# How a helical minibinder meets a Streptomyces saccharopine dehydrogenase-like domain

The starting design is a 91-residue minibinder that lays three helices against a surface made mostly of loops. Its target is a saccharopine dehydrogenase-like C-terminal domain-containing protein from Streptomyces, possibly just one domain of it. The structures here are predictions, and every verdict on binding is computed from them rather than measured.

Target sequence: MPQALPDRTIVTVVPASQGWRVDAFAPCGSDTAGVPTPSHVVAWALVADELVPGGATVEPVFYAGERTWTPEQFRAAYGDNLNVKVVPA

Starting binder: LSRKEAIEFIKSVVKKLYANGAEDLAETVRGALNQVRNGKDGDEDVVKTNVREIIESIEFYRDNEYPEYAKDLNMVIRILRKEFGIKPKSQ

Predicted starting complex, target first:
């Protein structure tokens, strides 16, 4: 699965405590059949990102299907229109 | 607008949205930026379908959650339609 060449760079990844999961959705409400359902967060990635104030943000590393994803990897595979939101499990 | 100018405009919108705390909209507009930079490779019908869904998501945010950004969002939509040959909806 190819990874896009993003404005973002993963700086470091740290394990996450239990208690967090991810929802993914299309804002327009389009059908997400065939998109694996995200589940728990396993780690937090510190991501350098020139488009964000301060130049960095924290993003979840989460399971969906049988592998882990960052939000950028997930959108690259399943659609740039997908939003990813961290929620309490 | 040239392709380069379009990319710089969309980047400026993404930066503004993050700076103002509209992170969900910023992620969607970043999807538009990704399409303009890299999305013309591949099957034309698949590319156009993906771009239409991004346009629809931007329209959802413009109409329902972020009307204050309508001018910028309409320009992003116009850029996407021009770059990918997608006709506006009927009036």
């Amino acid at each position: 699965m190819p990874q896009a060449l993003p404005d973002r760079t993963i700086v470091t990844v740290v394990p996450a405590s239990q208690g967090w999961r991810v929802d993914a959705f299309a804002p327009c409400g389009s059908d997400t059949a065939g998109v694996p359902t995200p589940s728990h967060v396993v780690a937090w990635a510190l991501v350098a990102d020139e488009l964000v104030p301060g130049g960095a943000t924290v993003e979840p590393v989460f399971y969906a299907g049988e592998r882990t994803w960052t939000p950028e990897q997930f959108r690259a595979a399943y659609g740039d229109n997908l939003n990813v939101k961290v929620v309490p499990a | 607008l040239s392709r380069k100018e379009a990319i710089e405009f969309i980047k400026s919108v993404v930066k503004k949205l993050y700076a103002n705390g509209a992170e969900d909209l910023a992620e969607t507009v970043r999807g538009a930026l990704n399409q303009v930079r890299n999305g013309k490779d591949g099957d034309e019908d698949v590319v156009k379908t993906n771009v239409r869904e991004i346009i629809e998501s931007i329209e959802f945010y413009r109409d329902n959650e972020y009307p204050e950004y309508a001018k910028d969002l309409n320009m992003v939509i116009r850029i996407l339609r021009k770059e990918f040959g997608i006709k506006p909806k009927s009036q």

In helix 1 of the binder, Val14, Lys15 and Tyr18 gather around the target's Leu51. Helix 2 carries Glu27, Arg30 and Arg37, which face the target's charged Asp7, Arg8, Asp49 and Arg75, while its Thr28 and Gln35 hydrogen-bond to the target's Asn83 and Asp80. Helix 3 covers the target's Pro27, Cys28 and Asn81.

## Helices 1 and 2 around the target's Leu5 and Leu51

The first mutant is K11I/K15R, and predicted affinity increases. The binder's Lys11 trades a salt bridge with the target's Glu50 for an isoleucine contact with Leu5. Arg15 keeps the lysine's packing against the target's Leu51 and adds a hydrogen bond to the Glu50 backbone, while the binder's Arg37 also settles against Leu5. Extra nonpolar contact may outweigh the lost ion pair, though neither replacement can be credited alone. Both are kept in what is now the best design so far.

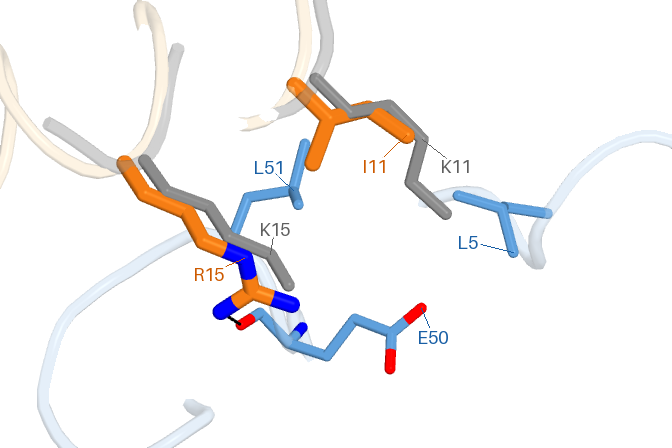
K11I/K15R beside the target's Leu5, Glu50 and Leu51, with old side chains in gray, new ones in orange and target residues in blue. These views use one predicted model apiece and draw its polar contacts as dashes; some don't hold up in repeat predictions, and the text doesn't count them.

R15V/R37Y is expected to reduce affinity sharply. The binder's Arg15 had reached the target's Glu50 and Leu51, and Arg37 had combined packing on Leu5 with a salt bridge to Asp7. Valine is short and tyrosine uncharged, so neither is a close substitute. The mutant has no reliable docked model from which to read new contacts.

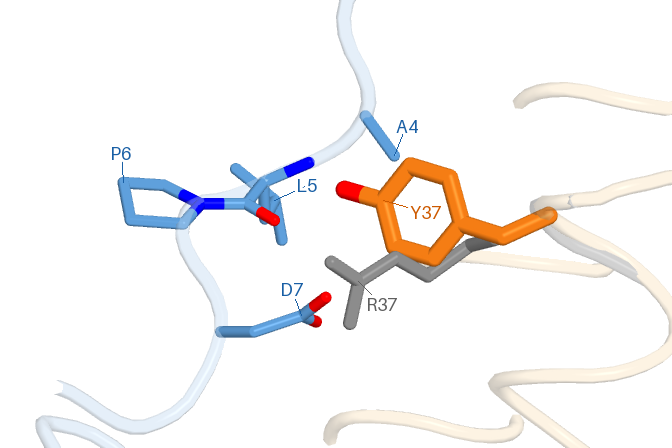
R37Y overlaid on the earlier pose, near the target's Leu5, Pro6 and Asp7.

With R30E alone, predicted affinity falls steeply and no dependable pose emerges. The binder's Arg30 sits close to the target's Arg8, so reversing its charge could look attractive. But it also pairs with the target's Asp49 and leans on Leu51. Glutamate would put a negative charge beside Asp49, which probably costs more than any attraction to Arg8 returns.

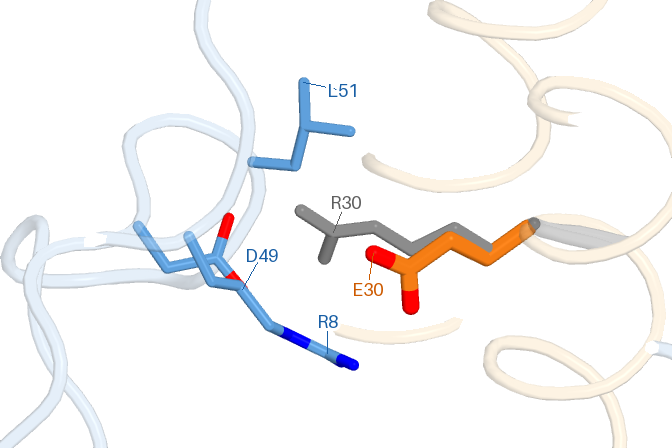
R30E overlaid on the earlier pose among the target's Arg8, Asp49 and Leu51.

R30L/R37E also brings a large decrease in predicted affinity, again without a trustworthy pose. Leucine might preserve some packing on the target's Leu51 but cannot pair with Asp49, and glutamate would face Asp7 with a like charge. Either could be responsible, and the best design so far retains both arginines.

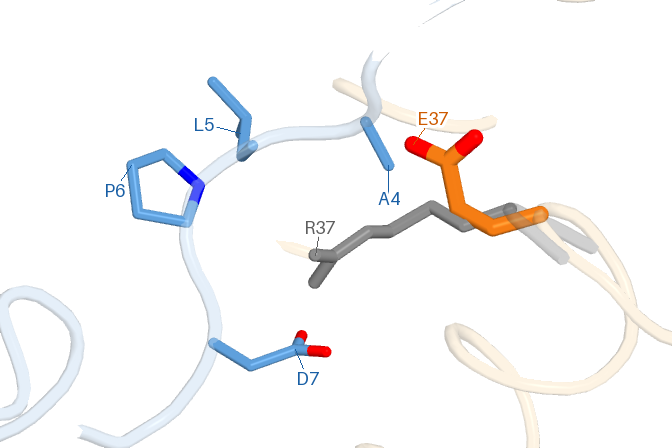
R37E overlaid on the earlier pose, near the target's Leu5 and Asp7.

## Helix 3 against the target's Pro27 and Asn81

F60Y leaves predicted affinity essentially unchanged. Either aromatic ring at this binder position rests on the target's Pro27, and the added hydroxyl finds no partner on the target. The replacement is not kept.

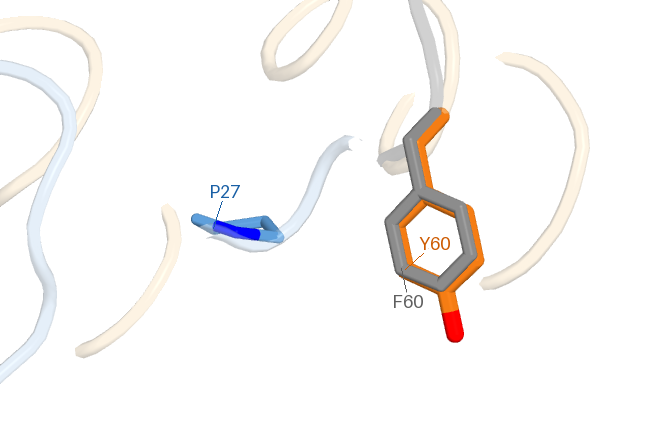
F60Y next to the target's Pro27.

N50T/F60M is expected to enhance affinity. The binder's Asn50 had no consistent target contact, whereas Thr50 packs against Asn81, and Met60 takes over the contact with Pro27. Elsewhere, the binder's Glu53 gains packing on the target's Cys28 and a hydrogen bond to its Ser30, and the backbone of the binder's Asp24 bonds to Asn83. The binder's Arg30 stops packing on Arg8. The pair may let helix 3 seat more closely, though their contributions cannot be separated. This becomes the best design so far.

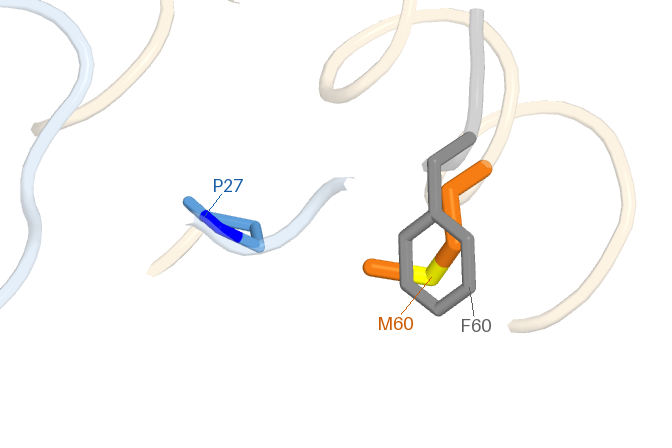
F60M next to the target's Pro27.

Predicted affinity drops heavily with I54K. The binder's Ile54 had packed against the target's Asp80 and Asn81, and lysine instead hydrogen-bonds to Asn81 and the Asp80 backbone. Meanwhile the binder's Asp24, Gln35 and Thr50 lose their contacts with Asn83, Asp80 and Asn81, respectively. A compact nonpolar side chain seems to fit these polar residues better than a long charged one that unsettles its neighbors.

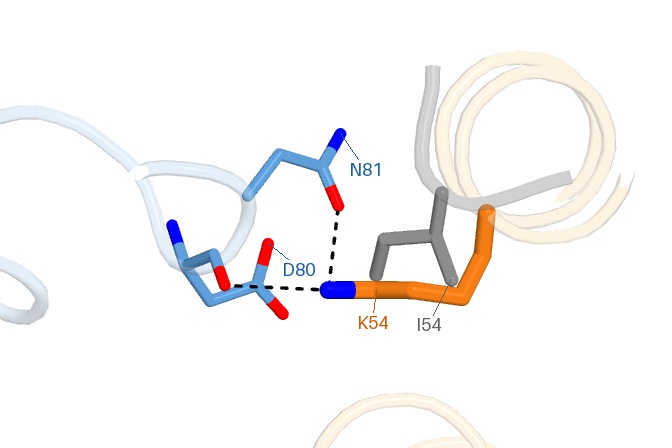
I54K beside the target's Asp80 and Asn81.

## Binder positions 15, 37, 54 and 57

Returning to lysine with R15K makes no real difference to predicted affinity. Packing on the target's Leu51 survives, the hydrogen bond to the Glu50 backbone goes, and the binder's Arg30 picks up a salt bridge with Asp7. That backbone bond therefore looks dispensable, or at least easy to compensate for. Arg15 stays.

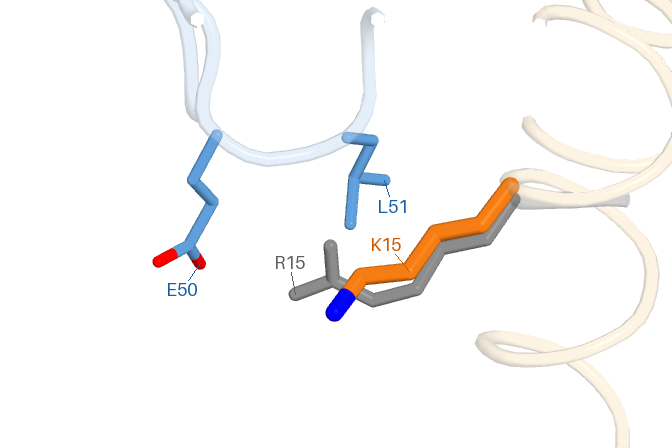
R15K beside the target's Glu50 and Leu51.

For R37I/S57F, the prediction is a large loss of affinity. The binder's Arg37, by now lying against the target's Ala4 and Leu5, gives way to an isoleucine that touches only Leu5. Ser57 had packed on the target's Pro27 and hydrogen-bonded to the Cys28 backbone. Phenylalanine loses that bond but spreads across Phe25, Ala26, Pro27, Asn81 and Asn83. Other contacts disappear, including the binder's Asp24 with Asn83 and its Arg30 with Leu51. The ring may act as a wedge, although the change at position 37 could share the blame.

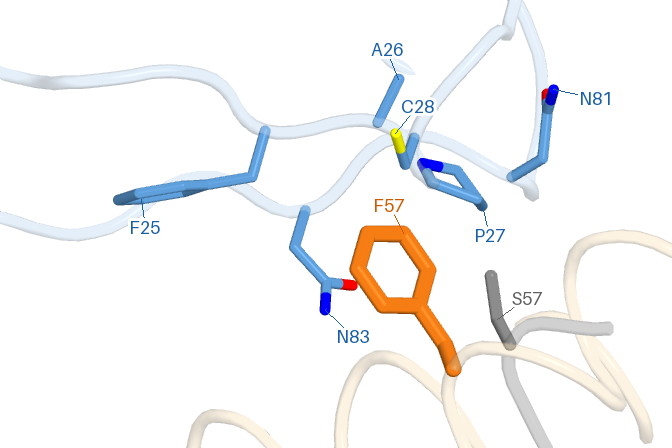
S57F among the target's Phe25, Ala26, Pro27, Cys28, Asn81 and Asn83.

R37L/I54M is likewise expected to reduce affinity greatly. The binder's Leu37 touches the target's Gln3 and Leu5 in place of Ala4 and Leu5, and Met54 meets Asp80 and Asn81 just as isoleucine did. The binder's Thr50 loses Asn81 and its Glu56 loses Cys28, but these modest shifts do not explain so large a drop. Neither replacement is carried forward.

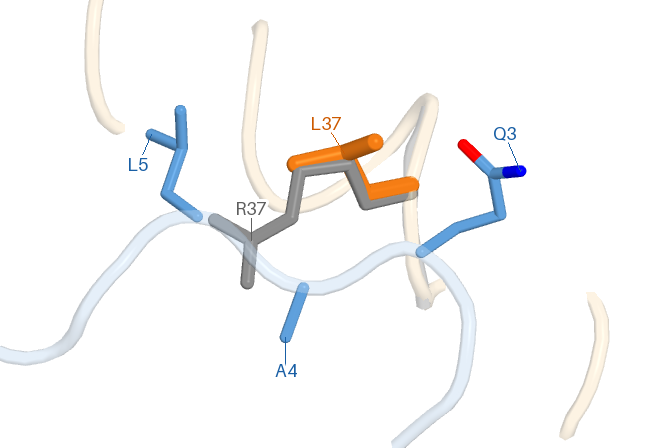
R37L near the target's Gln3, Ala4 and Leu5.

## Binder positions 15, 24 and 27 at the target's Leu51, Arg75 and Asn83

Predicted affinity increases with E27Q. The binder's Glu27 had formed salt bridges with the target's Arg8 and Arg75, but also sat near its Glu59. Glutamine hydrogen-bonds to Arg75, packs on Asn83 and bonds to the backbone of Val84, while the binder's Tyr18 loses its hydrogen bond to Arg8. An amide can both donate and accept hydrogen bonds, and it avoids repulsion from Glu59, which plausibly makes up for the lost ion pairs. Gln27 joins the best design so far.

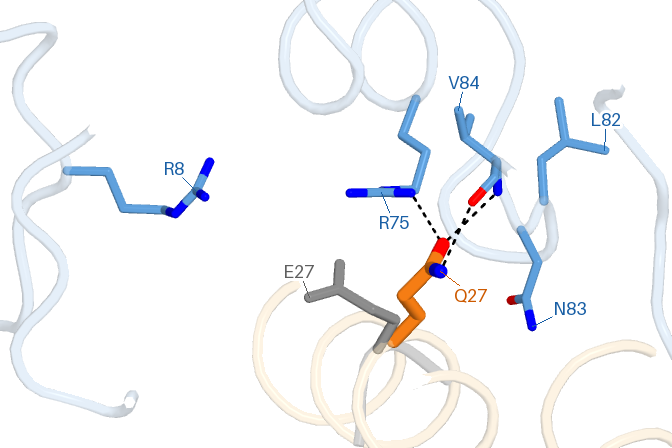
E27Q with the target's Arg8, Arg75, Asn83 and Val84.

R15L/D24F decreases predicted affinity. The binder's Leu15 still packs on the target's Leu51 but cannot bond to the Glu50 backbone. Phe24 retains the main-chain hydrogen bond to Asn83 and adds packing on Asn83 and Lys85, while the binder's Thr50 loses Asn81. Since lysine at position 15 also lacked the Glu50 bond without harm, the cause may be the lost positive charge or the new ring. The mutant is set aside.

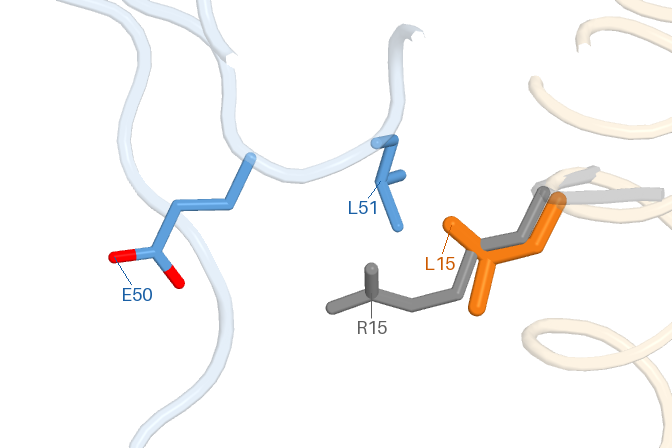
R15L beside the target's Glu50 and Leu51.

## Contacts across the three helices

S57D is expected to reduce affinity by a wide margin. Like the binder's serine, aspartate packs on the target's Pro27 and hydrogen-bonds to the Cys28 backbone. Around it, however, the binder's Glu53 and Glu56 lose Cys28 and its Thr50 loses Asn81, although Met60 gains Cys28. A carboxylate is costly to shield from water, and here it would also sit near those glutamates on its own helix. A small neutral residue appears to suit the site better.

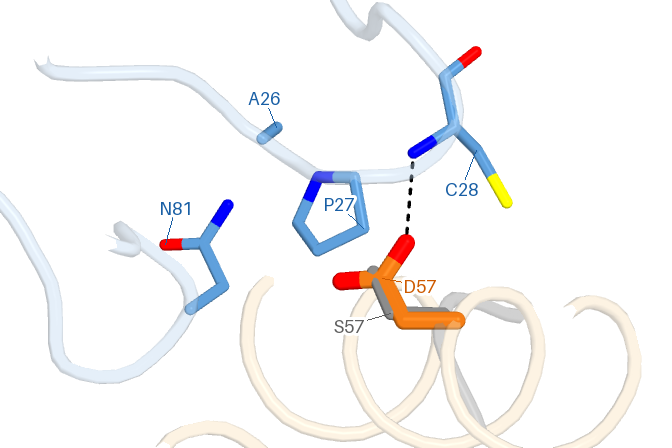
S57D among the target's Ala26, Pro27, Cys28 and Asn81.

Y18E/L33V lowers predicted affinity sharply, and the binder docks differently. Its Tyr18 had covered the target's Leu51, Val52 and Pro53, whereas Glu18 makes no lasting contact. The binder's Leu33 only grazed Leu51, and Val33 packs against it in the altered pose. Removing an aromatic ring from a nonpolar patch is a likely cause, though it is not tested alone.

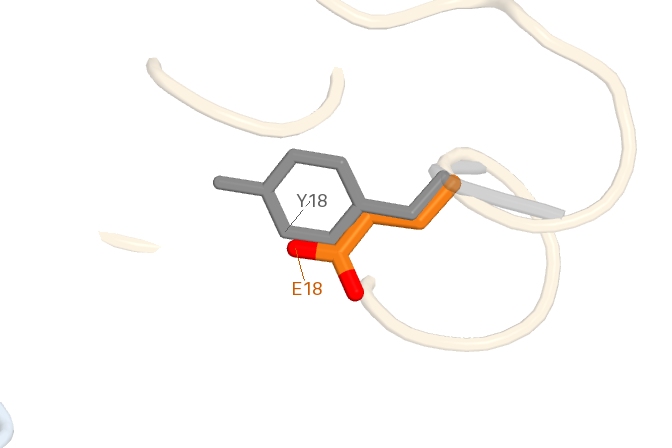
Y18E with the earlier binder overlaid on the new pose, and no target residue near enough to be drawn.

R30E, now made on the background containing Gln27, Thr50 and Met60, again gives a steep decrease in predicted affinity. The binder's Arg30 had still been pairing with the target's Asp49 and packing on Leu51, and glutamate yields no credible complex. The repeat supports the inference that Asp49 matters more here than the nearby Arg8.

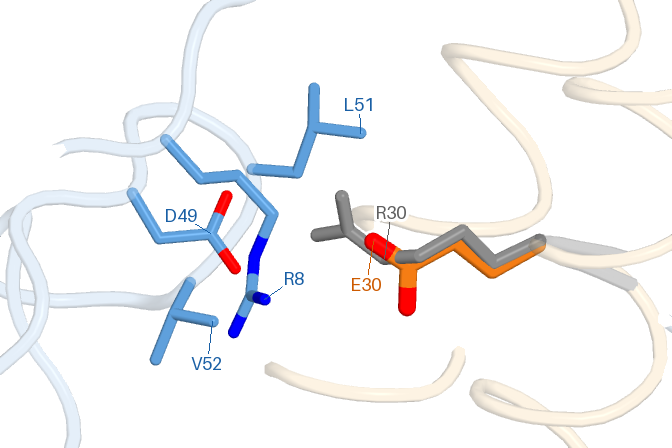
R30E overlaid on the earlier pose among the target's Arg8, Asp49, Leu51 and Val52.

A large reduction in affinity is also expected from Q35Y/Y61S. The binder's Gln35 had hydrogen-bonded to the target's Asp80, and Tyr61 had both packed on Pro27 and bonded to Asn83. Serine is probably too short for that double role, and tyrosine may be too bulky at position 35. With no reliable pose, the two effects cannot be told apart.

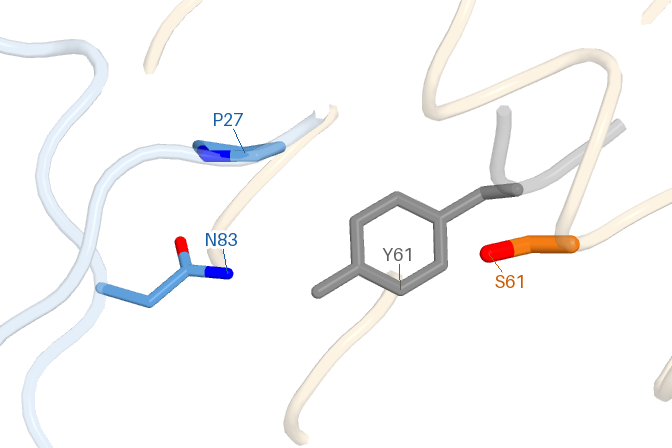
Y61S overlaid on the earlier pose, near the target's Pro27 and Asn83.

## What the predictions favor on this target

The best design overall carries K11I/K15R/E27Q/N50T/F60M. Its interface is confidently modelled, and its predicted affinity is far above that of the starting design.

Final binder: LSRKEAIEFIISVVRKLYANGAEDLAQTVRGALNQVRNGKDGDEDVVKTTVREIIESIEMYRDNEYPEYAKDLNMVIRILRKEFGIKPKSQ

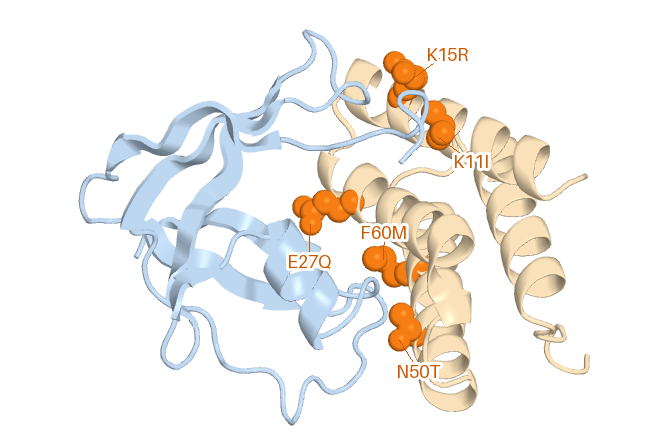
The final complex, with the target in pale blue, the binder in pale orange and side chains that differ from the start as orange spheres.

Around the target's Leu51, the predictions favor nonpolar cover from the binder's Val14 and Tyr18, with arginine or lysine at position 15. Arg30 is best kept for its pairing with Asp49. Toward the target's Arg75, Asn83 and Val84, neutral Gln27 is preferred to glutamate, alongside hydrogen bonds from Thr28 and the Asp24 backbone to Asn83 and from Gln35 to Asp80.

On helix 3, the favored arrangement puts Thr50, Glu53 and Ile54 against the target's Asn81, and a small, uncharged Ser57 against its Pro27 and Cys28. Position 60 accepts methionine or an aromatic ring, while Tyr61 links Pro27 to Asn83. The binder's Ile11 and Arg37 are not among the steady contacts in the final model, yet every mutant that removes Arg37 fares much worse, always with a second replacement present.

The clearest things to avoid are a negative charge at binder position 30 or 57 and lysine at 54. A large ring at 57 and the loss of Tyr18 or Tyr61 also look risky, though that evidence comes only from paired replacements.